Minibinder design against a Xanthomonadales MmcQ/YjbR protein

The target was a DNA-binding protein of the MmcQ/YjbR family from Xanthomonadales. Its site consisted mostly of strands and adjoining loops, where hydrophobic and aromatic side chains lay among lysines, arginines and histidines.

Target sequence: MIRTHALSLDAVTEEPHHTYSSFRVRGKIFVTIPPEETHLHVFVGEEDREQALALYAAFVEKLFWGSKVLGLRVDLAKATPAVIKALVDKAYDTRVRKDAGPKRMRTPR

Starting minibinder, 94 residues: EEEEEEEEEDEDELEAVMIMLMQAAEDDDIPPRELLRLIARMAAILRRKARRIRRGGASEEQIREYEAELRDFVNFLRENRERIREAIREVRRQ

Backbone model:
């Protein structure tokens, strides 16, 4: 379900990474699935993170690297498929939107 | 402009290594050699960022971000020192 949805998005690749499956767009990781597949990691932007934590506190928590919040961990036993798909979409958009921002600069020389 | 492209590549690589090290911290099944490789990758990225700061042109925000990144890395090394020492011993035995 998650794998099928992630791979339906444009330019997504799946790469195994030790015991994790990772999903990338333009080389950037936006979703990983740990072993046992009981949880999902989504790497969304700050606004989307805060919104999800407020709305889905029962099954969403922060993923930390030191003082930095990298993304969210989602409990797959509790989250609905609709919420899972929405978070995956937001993580994908974070990667694509960052690169797809206004690119007015050309390098003609 | 080439400097800006190098910074973007380093930031993308740094984020990927942060994700992988965070996952390694939670997963004792990561091979010792891979753990050490990830640590070495992060150290290399931070050395490149430090070199760019020394050359000048880095904003105050970029310097603050680097300092936080370095602090978090050092804390990771300290918090995992026994696991890292054991990983080094295992690799040397091979």
């Amino acid at each position: 379900m998650i794998r099928t949805h992630a791979l339906s998005l444009d330019a997504v690749t799946e790469e195994p990474h030790h015991t994790y499956s990772s999903f990338r767009v333009r080389g950037k990781i936006f979703v990983t699935i740990p072993p046992e597949e009981t949880h999902l990691h989504v790497f969304v932007g700050e606004e989307d993170r805060e919104q999800a934590l407020a709305l889905y506190a029962a099954f969403v928590e922060k993923l930390f690297w030191g003082s930095k919040v990298l993304g969210l961990r989602v409990d797959l036993a509790k989250a609905t498929p609709a919420v899972i798909k929405a978070l995956v979409d937001k993580a994908y958009d974070t990667r694509v939107r960052k690169d797809a921002g206004p690119k007015r600069m050309r390098t003609p020389r | 402009e080439e400097e800006e492209e190098e910074e973007e590549e380093d930031e993308d690589e740094l984020e990927a290594v942060m994700i992988m090290l965070m996952q390694a911290a939670e997963d004792d099944d990561i091979p010792p050699r891979e753990l050490l490789r990830l640590i070495a990758r992060m150290a290399a990225i931070l050395r490149r960022k430090a070199r760019r700061i020394r050359r000048g042109g880095a904003s105050e925000e970029q310097i603050r971000e680097y300092e936080a990144e370095l602090r978090d890395f050092v804390n990771f090394l300290r918090e995992n020192r026994e696991r890292i020492r054991e990983a080094i011993r295992e690799v040397r035995r091979q």

All structures and binding effects here were model predictions, and experiments might show otherwise.

The starting binder met the site mainly through its first helix, with further contacts from the following loop and the second and third helices. Each round made two swaps in the parent, the best binder up to that point, and was judged against it.

Round 1. Ala16 to Glu and Ile30 to Tyr were predicted to strengthen binding, and both were carried forward. On the first helix, Ala16 had made no lasting contact, whereas glutamate formed a salt bridge with target Arg24. In the loop, tyrosine kept isoleucine's contact with target His18 and added packing and a hydrogen bond to His17. Either new polar interaction could have supplied the gain.

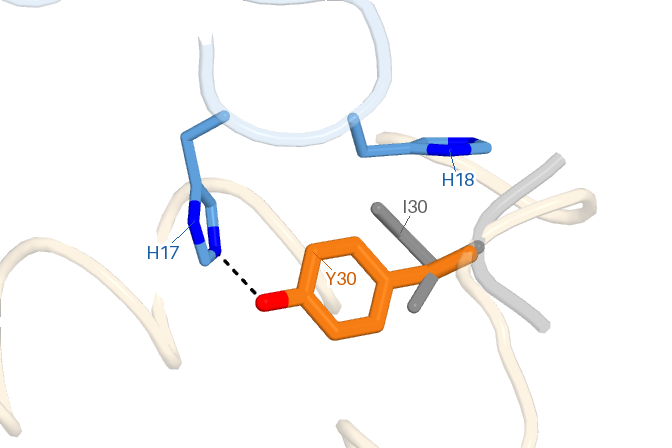
Ile30 to Tyr beside target His17 and His18, with the old side chain gray, the new one orange and target residues blue. Throughout, dashed lines are the polar contacts of just the one model drawn; a bond that most other predictions lack is treated as absent in the text.

Round 2. With Met20 to Glu and Met22 to Leu, the modelled interface deteriorated. Position 20 exchanged packing against target His17 for a salt bridge to Arg24, while the shorter leucine kept target Leu63 but lost Leu70. The binder's loop also lost contacts with target His18. The new charge pair apparently did not cover these losses, and the parent stayed.

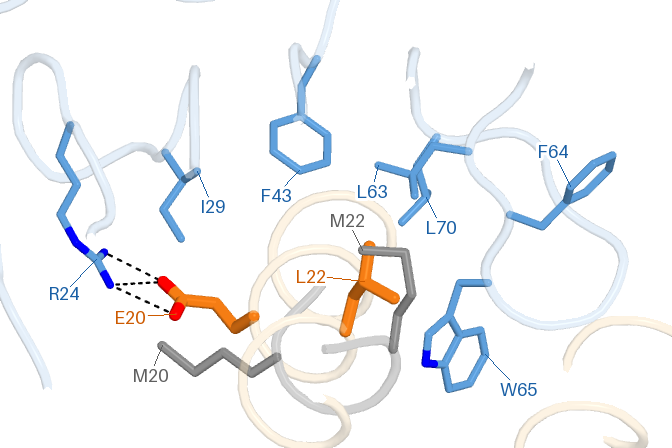
Met22 to Leu and Met20 to Glu, with target Arg24, Leu63 and Leu70.

Round 3. Met22 to Phe and Pro31 to Asp were expected to hurt, and neither was kept. The ring retained methionine's contacts with target Leu63 and Leu70 and added His41. Proline had rested against target His18, which aspartate only grazed. Losing proline's packing or rigidity may have been costly, or the ring may have fitted poorly despite its reach.

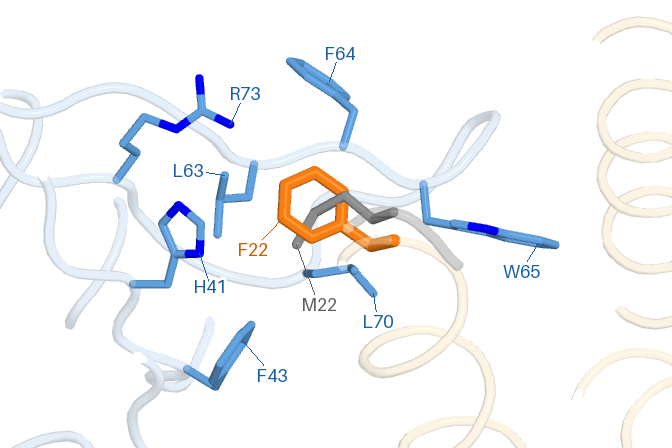
Met22 to Phe among target His41, Leu63 and Leu70.

Round 4. After Ile19 to Lys and Met22 to Leu, the modelled interface improved, giving a new parent. Lysine preserved isoleucine's packing against target Ile29 and Phe43 and added a hydrogen bond to the Ile29 backbone, although its charge lay near target Arg95. Leucine again gave up target Leu70. Salt bridges rearranged too: binder Asp12 took up target Arg95, binder Glu15 moved from there to target Lys68, and binder Glu16 left target Arg24. Lysine's long hydrocarbon stem and donor tip plausibly suited this spot, though its effect was not isolated.

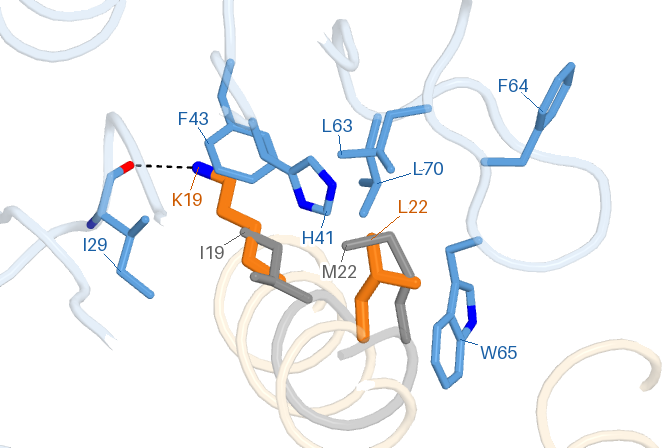
Met22 to Leu and Ile19 to Lys, with target Ile29, Phe43, Leu63 and Leu70.

Round 5. Asp12 to Asn with Gln23 to Tyr was predicted to weaken binding greatly. Neutral asparagine lost aspartate's salt bridges to target Lys28 and Arg95. Tyrosine kept glutamine's packing against target Tyr20 and Thr32, reached Pro34 and His41, and traded a hydrogen bond to the Ile33 backbone for bonds to Thr32 and His41. The missing charge was a likely cost, but the bulky ring may have contributed.

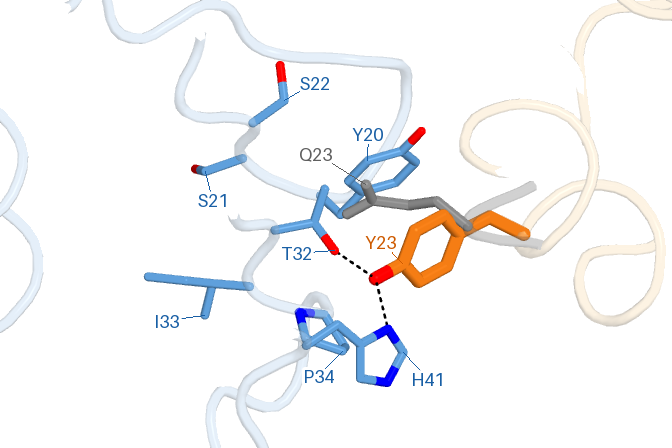
Gln23 to Tyr near target Tyr20, Thr32, Ile33, Pro34 and His41.

Round 6. Pairing Lys19 to Ile with Gln23 to Tyr was expected to hurt. Tyrosine made the same contacts as in the previous round. Isoleucine still lay against target Ile29 and Phe43 but could not make the backbone hydrogen bond, and the nearby salt bridges reverted to their earlier pattern. The ring's broader contact did not rescue the pair, so the parent stood.

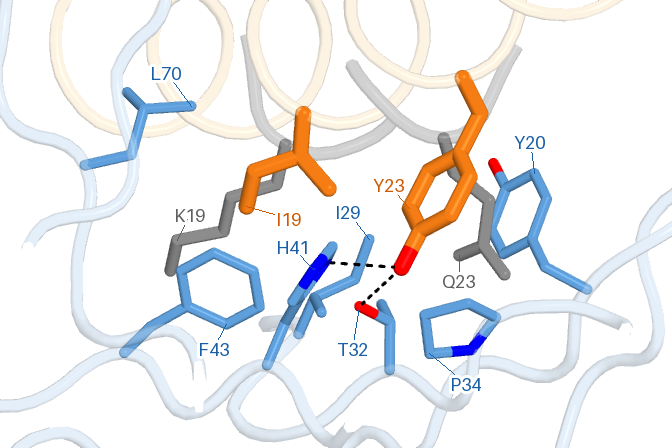
Gln23 to Tyr and Lys19 to Ile, with target Tyr20, Ile29, Thr32 and Phe43.

Round 7. Asp29 to Asn and Phe76 to Leu were predicted to weaken binding and were dropped. In the loop, aspartate had only brushed target Thr19, and asparagine found no regular partner. On the third helix, leucine still touched target Trp65. An aromatic ring may have matched that tryptophan better, but the contacts alone did not explain the decline.

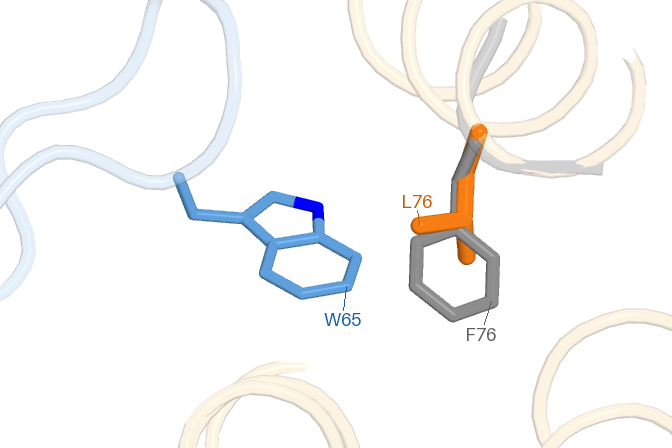
Phe76 to Leu beside target Trp65.

Round 8. With Met18 to Tyr and Lys19 to Thr, the modelled interface deteriorated sharply. Tyrosine met the same target residues as methionine: Trp65, Lys68 and Leu70. Threonine kept the packing at position 19 but lost the hydrogen bond to the backbone of target Ile29. It was probably too short to reach, and its branched side chain is generally less suited to helices, though crowding by tyrosine could not be excluded.

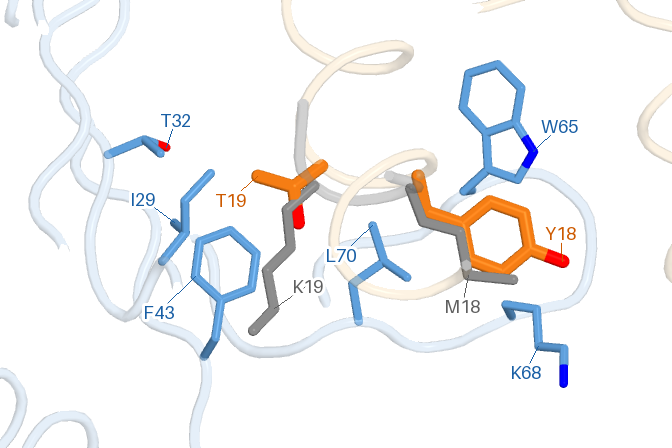
Lys19 to Thr and Met18 to Tyr, with target Ile29, Phe43, Trp65 and Leu70.

Round 9. Glu8 to Asp and Glu15 to Ile left predicted binding about the same, and the parent was retained. Position 8 lost its salt bridge to target Lys103. Position 15 lost bridges to target Lys68 and Lys98 and only skimmed Leu70, while binder Glu65 picked up target Lys68. These charge pairs therefore seemed either modest in value or replaceable.

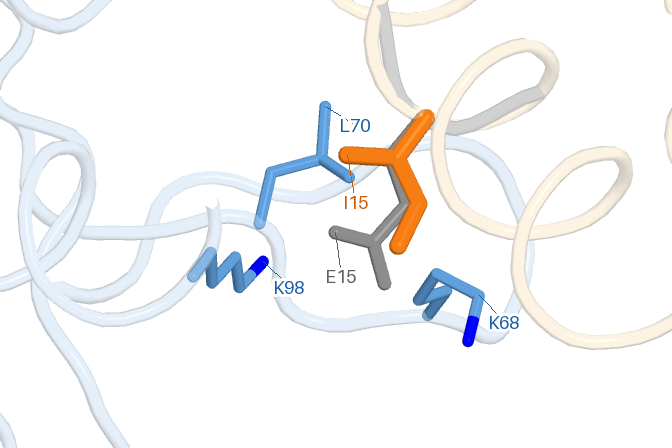
Glu15 to Ile near target Lys68, Leu70 and Lys98.

Round 10. Leu21 to Ser and Leu22 to Phe were expected to hurt. Serine replaced leucine's packing against target Trp65 with a hydrogen bond. Phenylalanine extended beyond target Leu63 to Phe64, Trp65 and Leu70, but binder Glu26 lost its salt bridge to target Arg73. A small polar group was probably a poor substitute for hydrophobic cover on the tryptophan.

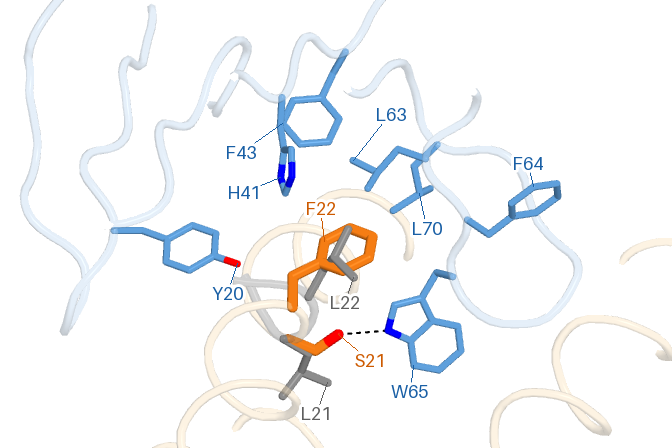
Leu22 to Phe and Leu21 to Ser, with target Leu63, Phe64, Trp65 and Leu70.

Round 11. Glu16 to Asp, together with Leu22 to Phe, was predicted to weaken binding. In the parent, binder Glu16 lay against target Lys28, hydrogen-bonded to the Ile29 backbone and paired with Arg95. Aspartate kept the first two interactions but paired with target Arg24, while phenylalanine added target Leu70. Glutamate's extra length may have mattered. Phenylalanine at 22 had also now appeared in three unfavorable pairs, which suggested a poor fit without proving it.

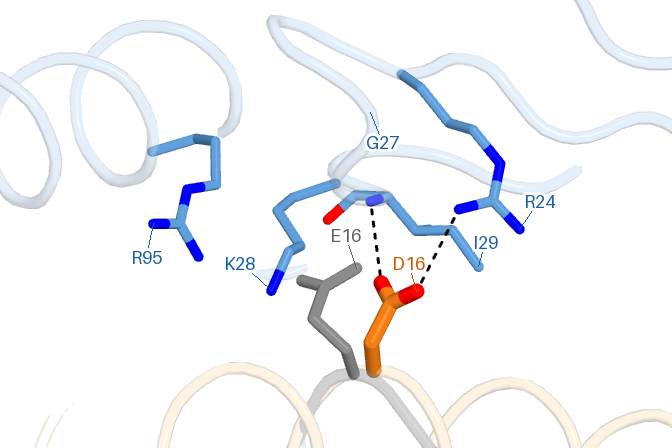
Glu16 to Asp among target Arg24, Lys28, Ile29 and Arg95.

Round 12. Glu2 to Pro and Phe76 to Tyr were expected to help, and this design became the parent. Glutamate had scarcely reached target Arg106, and proline made no lasting contact. Tyrosine kept an aromatic ring against target Trp65. Elsewhere, binder Glu15, Leu22 and Glu26 gained packing against target Leu70, Trp65 and Pro34, respectively. The binder may have settled more closely, but neither swap's own contacts explained why.

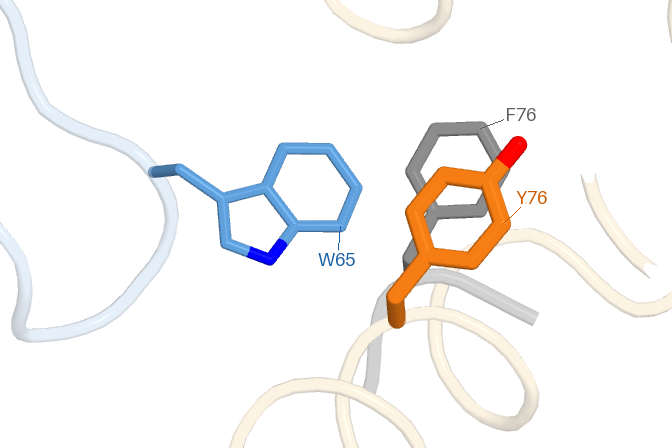
Phe76 to Tyr beside target Trp65.

Round 13. After Glu16 to Phe and Met18 to Ile, the modelled interface deteriorated. Phenylalanine touched target Ile29 but lost glutamate's hydrogen bond to that backbone and its salt bridge to target Arg95. Isoleucine held target Trp65 without reaching Lys68 or Leu70, and the binder shifted on the site. Both the lost polar bonds and methionine's longer reach could have mattered.

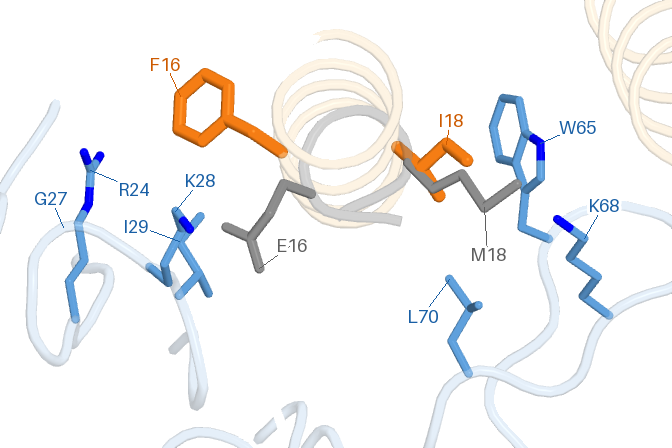
Glu16 to Phe and Met18 to Ile, with target Lys28, Ile29, Trp65, Lys68 and Leu70.

Round 14. Glu9 to Tyr and Lys19 to His were predicted to weaken binding substantially. Position 9 gave up only a faint contact with target Lys103. Histidine preserved lysine's packing against target Ile29, Phe43 and Leu70 but not its backbone hydrogen bond, and binder Glu16 switched from target Arg95 to Arg24. This suggested that filling the space at 19 was insufficient.

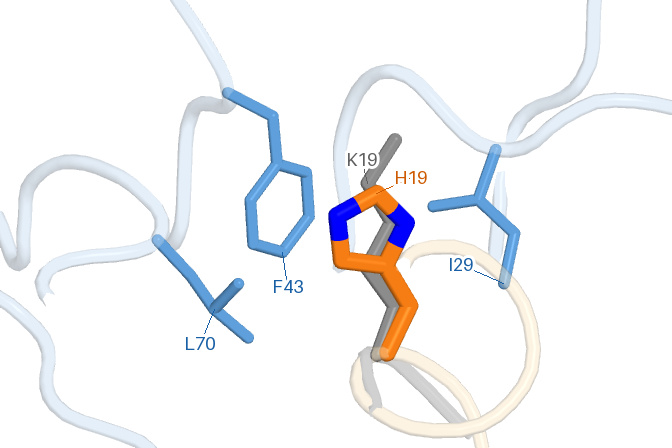
Lys19 to His among target Ile29, Phe43 and Leu70.

Round 15. Combining Lys19 to Ile with Gln23 to Met was expected to hurt. Methionine lay against target Tyr20 and Thr32, as glutamine had. Isoleucine lost the bond to the backbone of target Ile29 and the contact with Leu70, and binder Asp12 and Glu15 again rearranged their salt bridges. The resemblance to round 6 made position 19 the likelier cause.

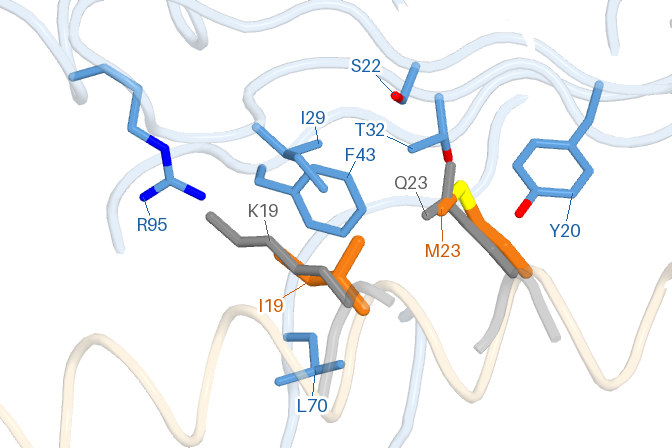
Lys19 to Ile and Gln23 to Met, with target Tyr20, Ile29, Thr32 and Phe43.

Round 16. With Lys19 to Phe and Met20 to Asp, the modelled interface deteriorated severely. The binder could no longer be placed reliably, so there were no new contacts to interpret. Both original residues had touched target Ile29, and a rigid ring beside a short acid may have been incompatible with that surface.

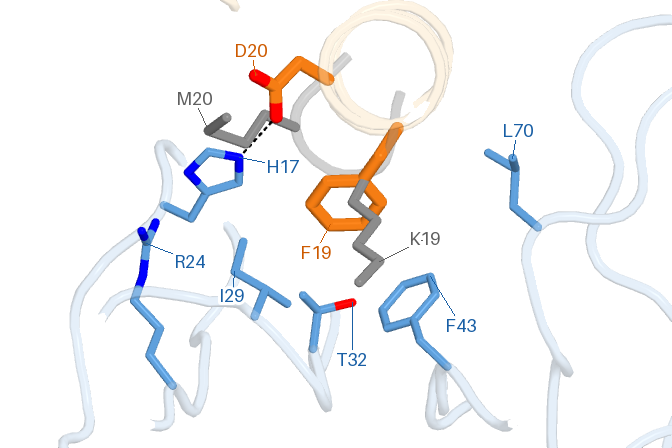
Lys19 to Phe and Met20 to Asp, with target His17, Arg24, Ile29 and Phe43.

Round 17. Lys19 to Met and Met20 to Trp were predicted to weaken binding markedly. Methionine mimicked lysine's stem against target Ile29 and Phe43 but lacked its hydrogen-bonding tip. Tryptophan spread from target Ile29 to His17, Tyr20, Ser22 and Thr32, and the binder changed position. The large ring may have gained its contacts by displacing the helix.

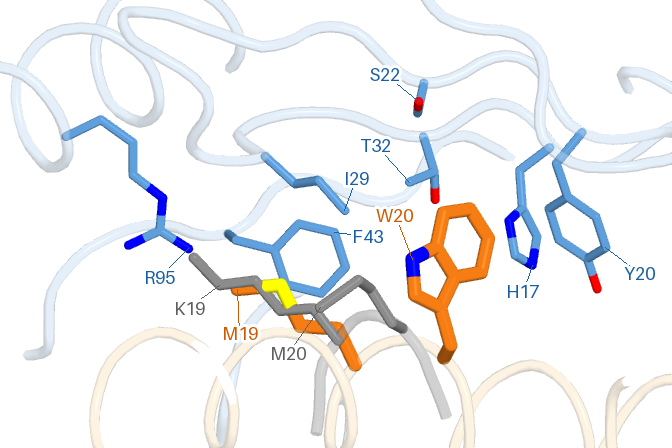
Lys19 to Met and Met20 to Trp, with target His17, Tyr20, Ile29 and Phe43.

Round 18. Glu16 to Ala and Lys19 to Glu were expected to hurt considerably. Alanine lost all the contacts of position 16. Glutamate at 19 still touched target Phe43 and formed a salt bridge with Arg95, where lysine had faced a like charge. However, neither position now bonded to the backbone of target Ile29, which plausibly outweighed the better charge match.

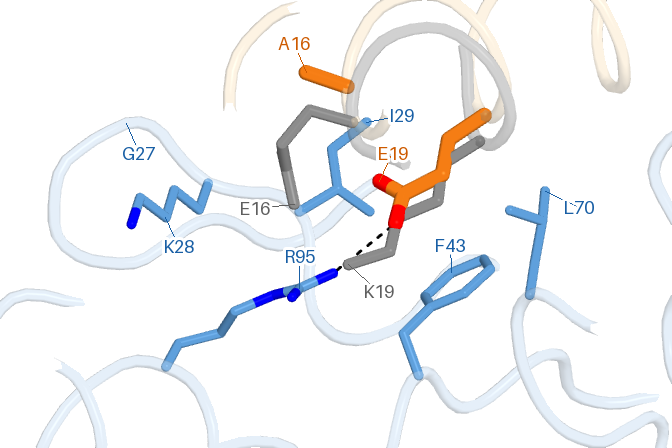
Lys19 to Glu and Glu16 to Ala, with target Lys28, Ile29, Phe43 and Arg95.

Round 19. Glu9 to Ile and Pro31 to Met were predicted to weaken binding greatly. The old residues had only grazed target Lys103 and His17, respectively, and the new ones had no regular partners. Some first-helix packing against target Leu70 and Pro34 also disappeared. These changes hardly explained so large a decline, although proline may have been shaping the binder's loop.

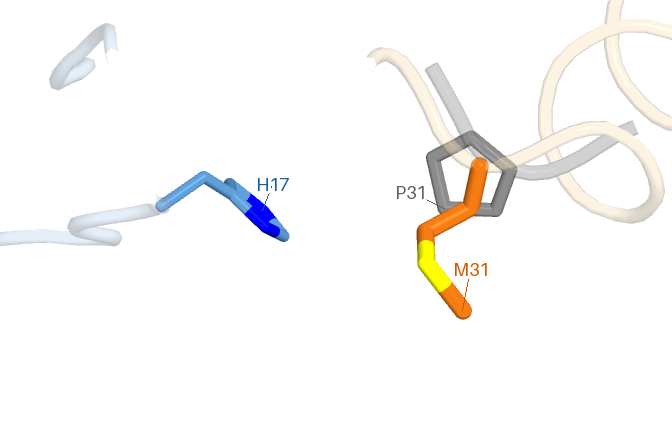
Pro31 to Met near target His17.

The best design overall came from round 12 and was predicted to bind far better than the start, with a confidently modelled interface. It carried Glu2 to Pro, Ala16 to Glu, Ile19 to Lys, Met22 to Leu, Ile30 to Tyr and Phe76 to Tyr.

Final sequence: EPEEEEEEEDEDELEEVMKMLLQAAEDDDYPPRELLRLIARMAAILRRKARRIRRGGASEEQIREYEAELRDFVNYLRENRERIREAIREVRRQ

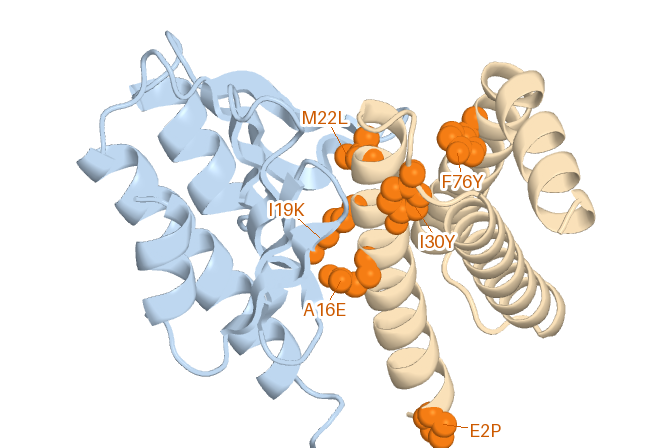
The final complex, with the target pale blue, the binder pale orange and side chains that differ from the start as orange spheres.

Because swaps came in pairs, preferences at single positions remained inferences. The predictions most consistently favored lysine at binder position 19, with its stem against target Ile29, Phe43 and Leu70 and a hydrogen bond to the Ile29 backbone. Every pair that replaced it fared worse. They also favored acids at 12 and 16, facing target Lys28 and Arg95, whereas those at 8 and 15 appeared more dispensable.

Around target Trp65, the favored binder offered hydrophobic cover from Met18, Leu21, Leu22 and Met42, plus an aromatic ring at 76. Binder Gln23 lay against target Tyr20 and Thr32. Binder Glu26 paired with target Arg73 and binder Asp72 bonded to target Ser67, though neither was varied. The predictions argued against giving up the bonds to the target's Ile29 backbone, replacing binder Pro31, or putting acids at 20. They also discouraged large rings at 20, 22 and 23, which repeatedly touched more of the target in designs expected to bind less well.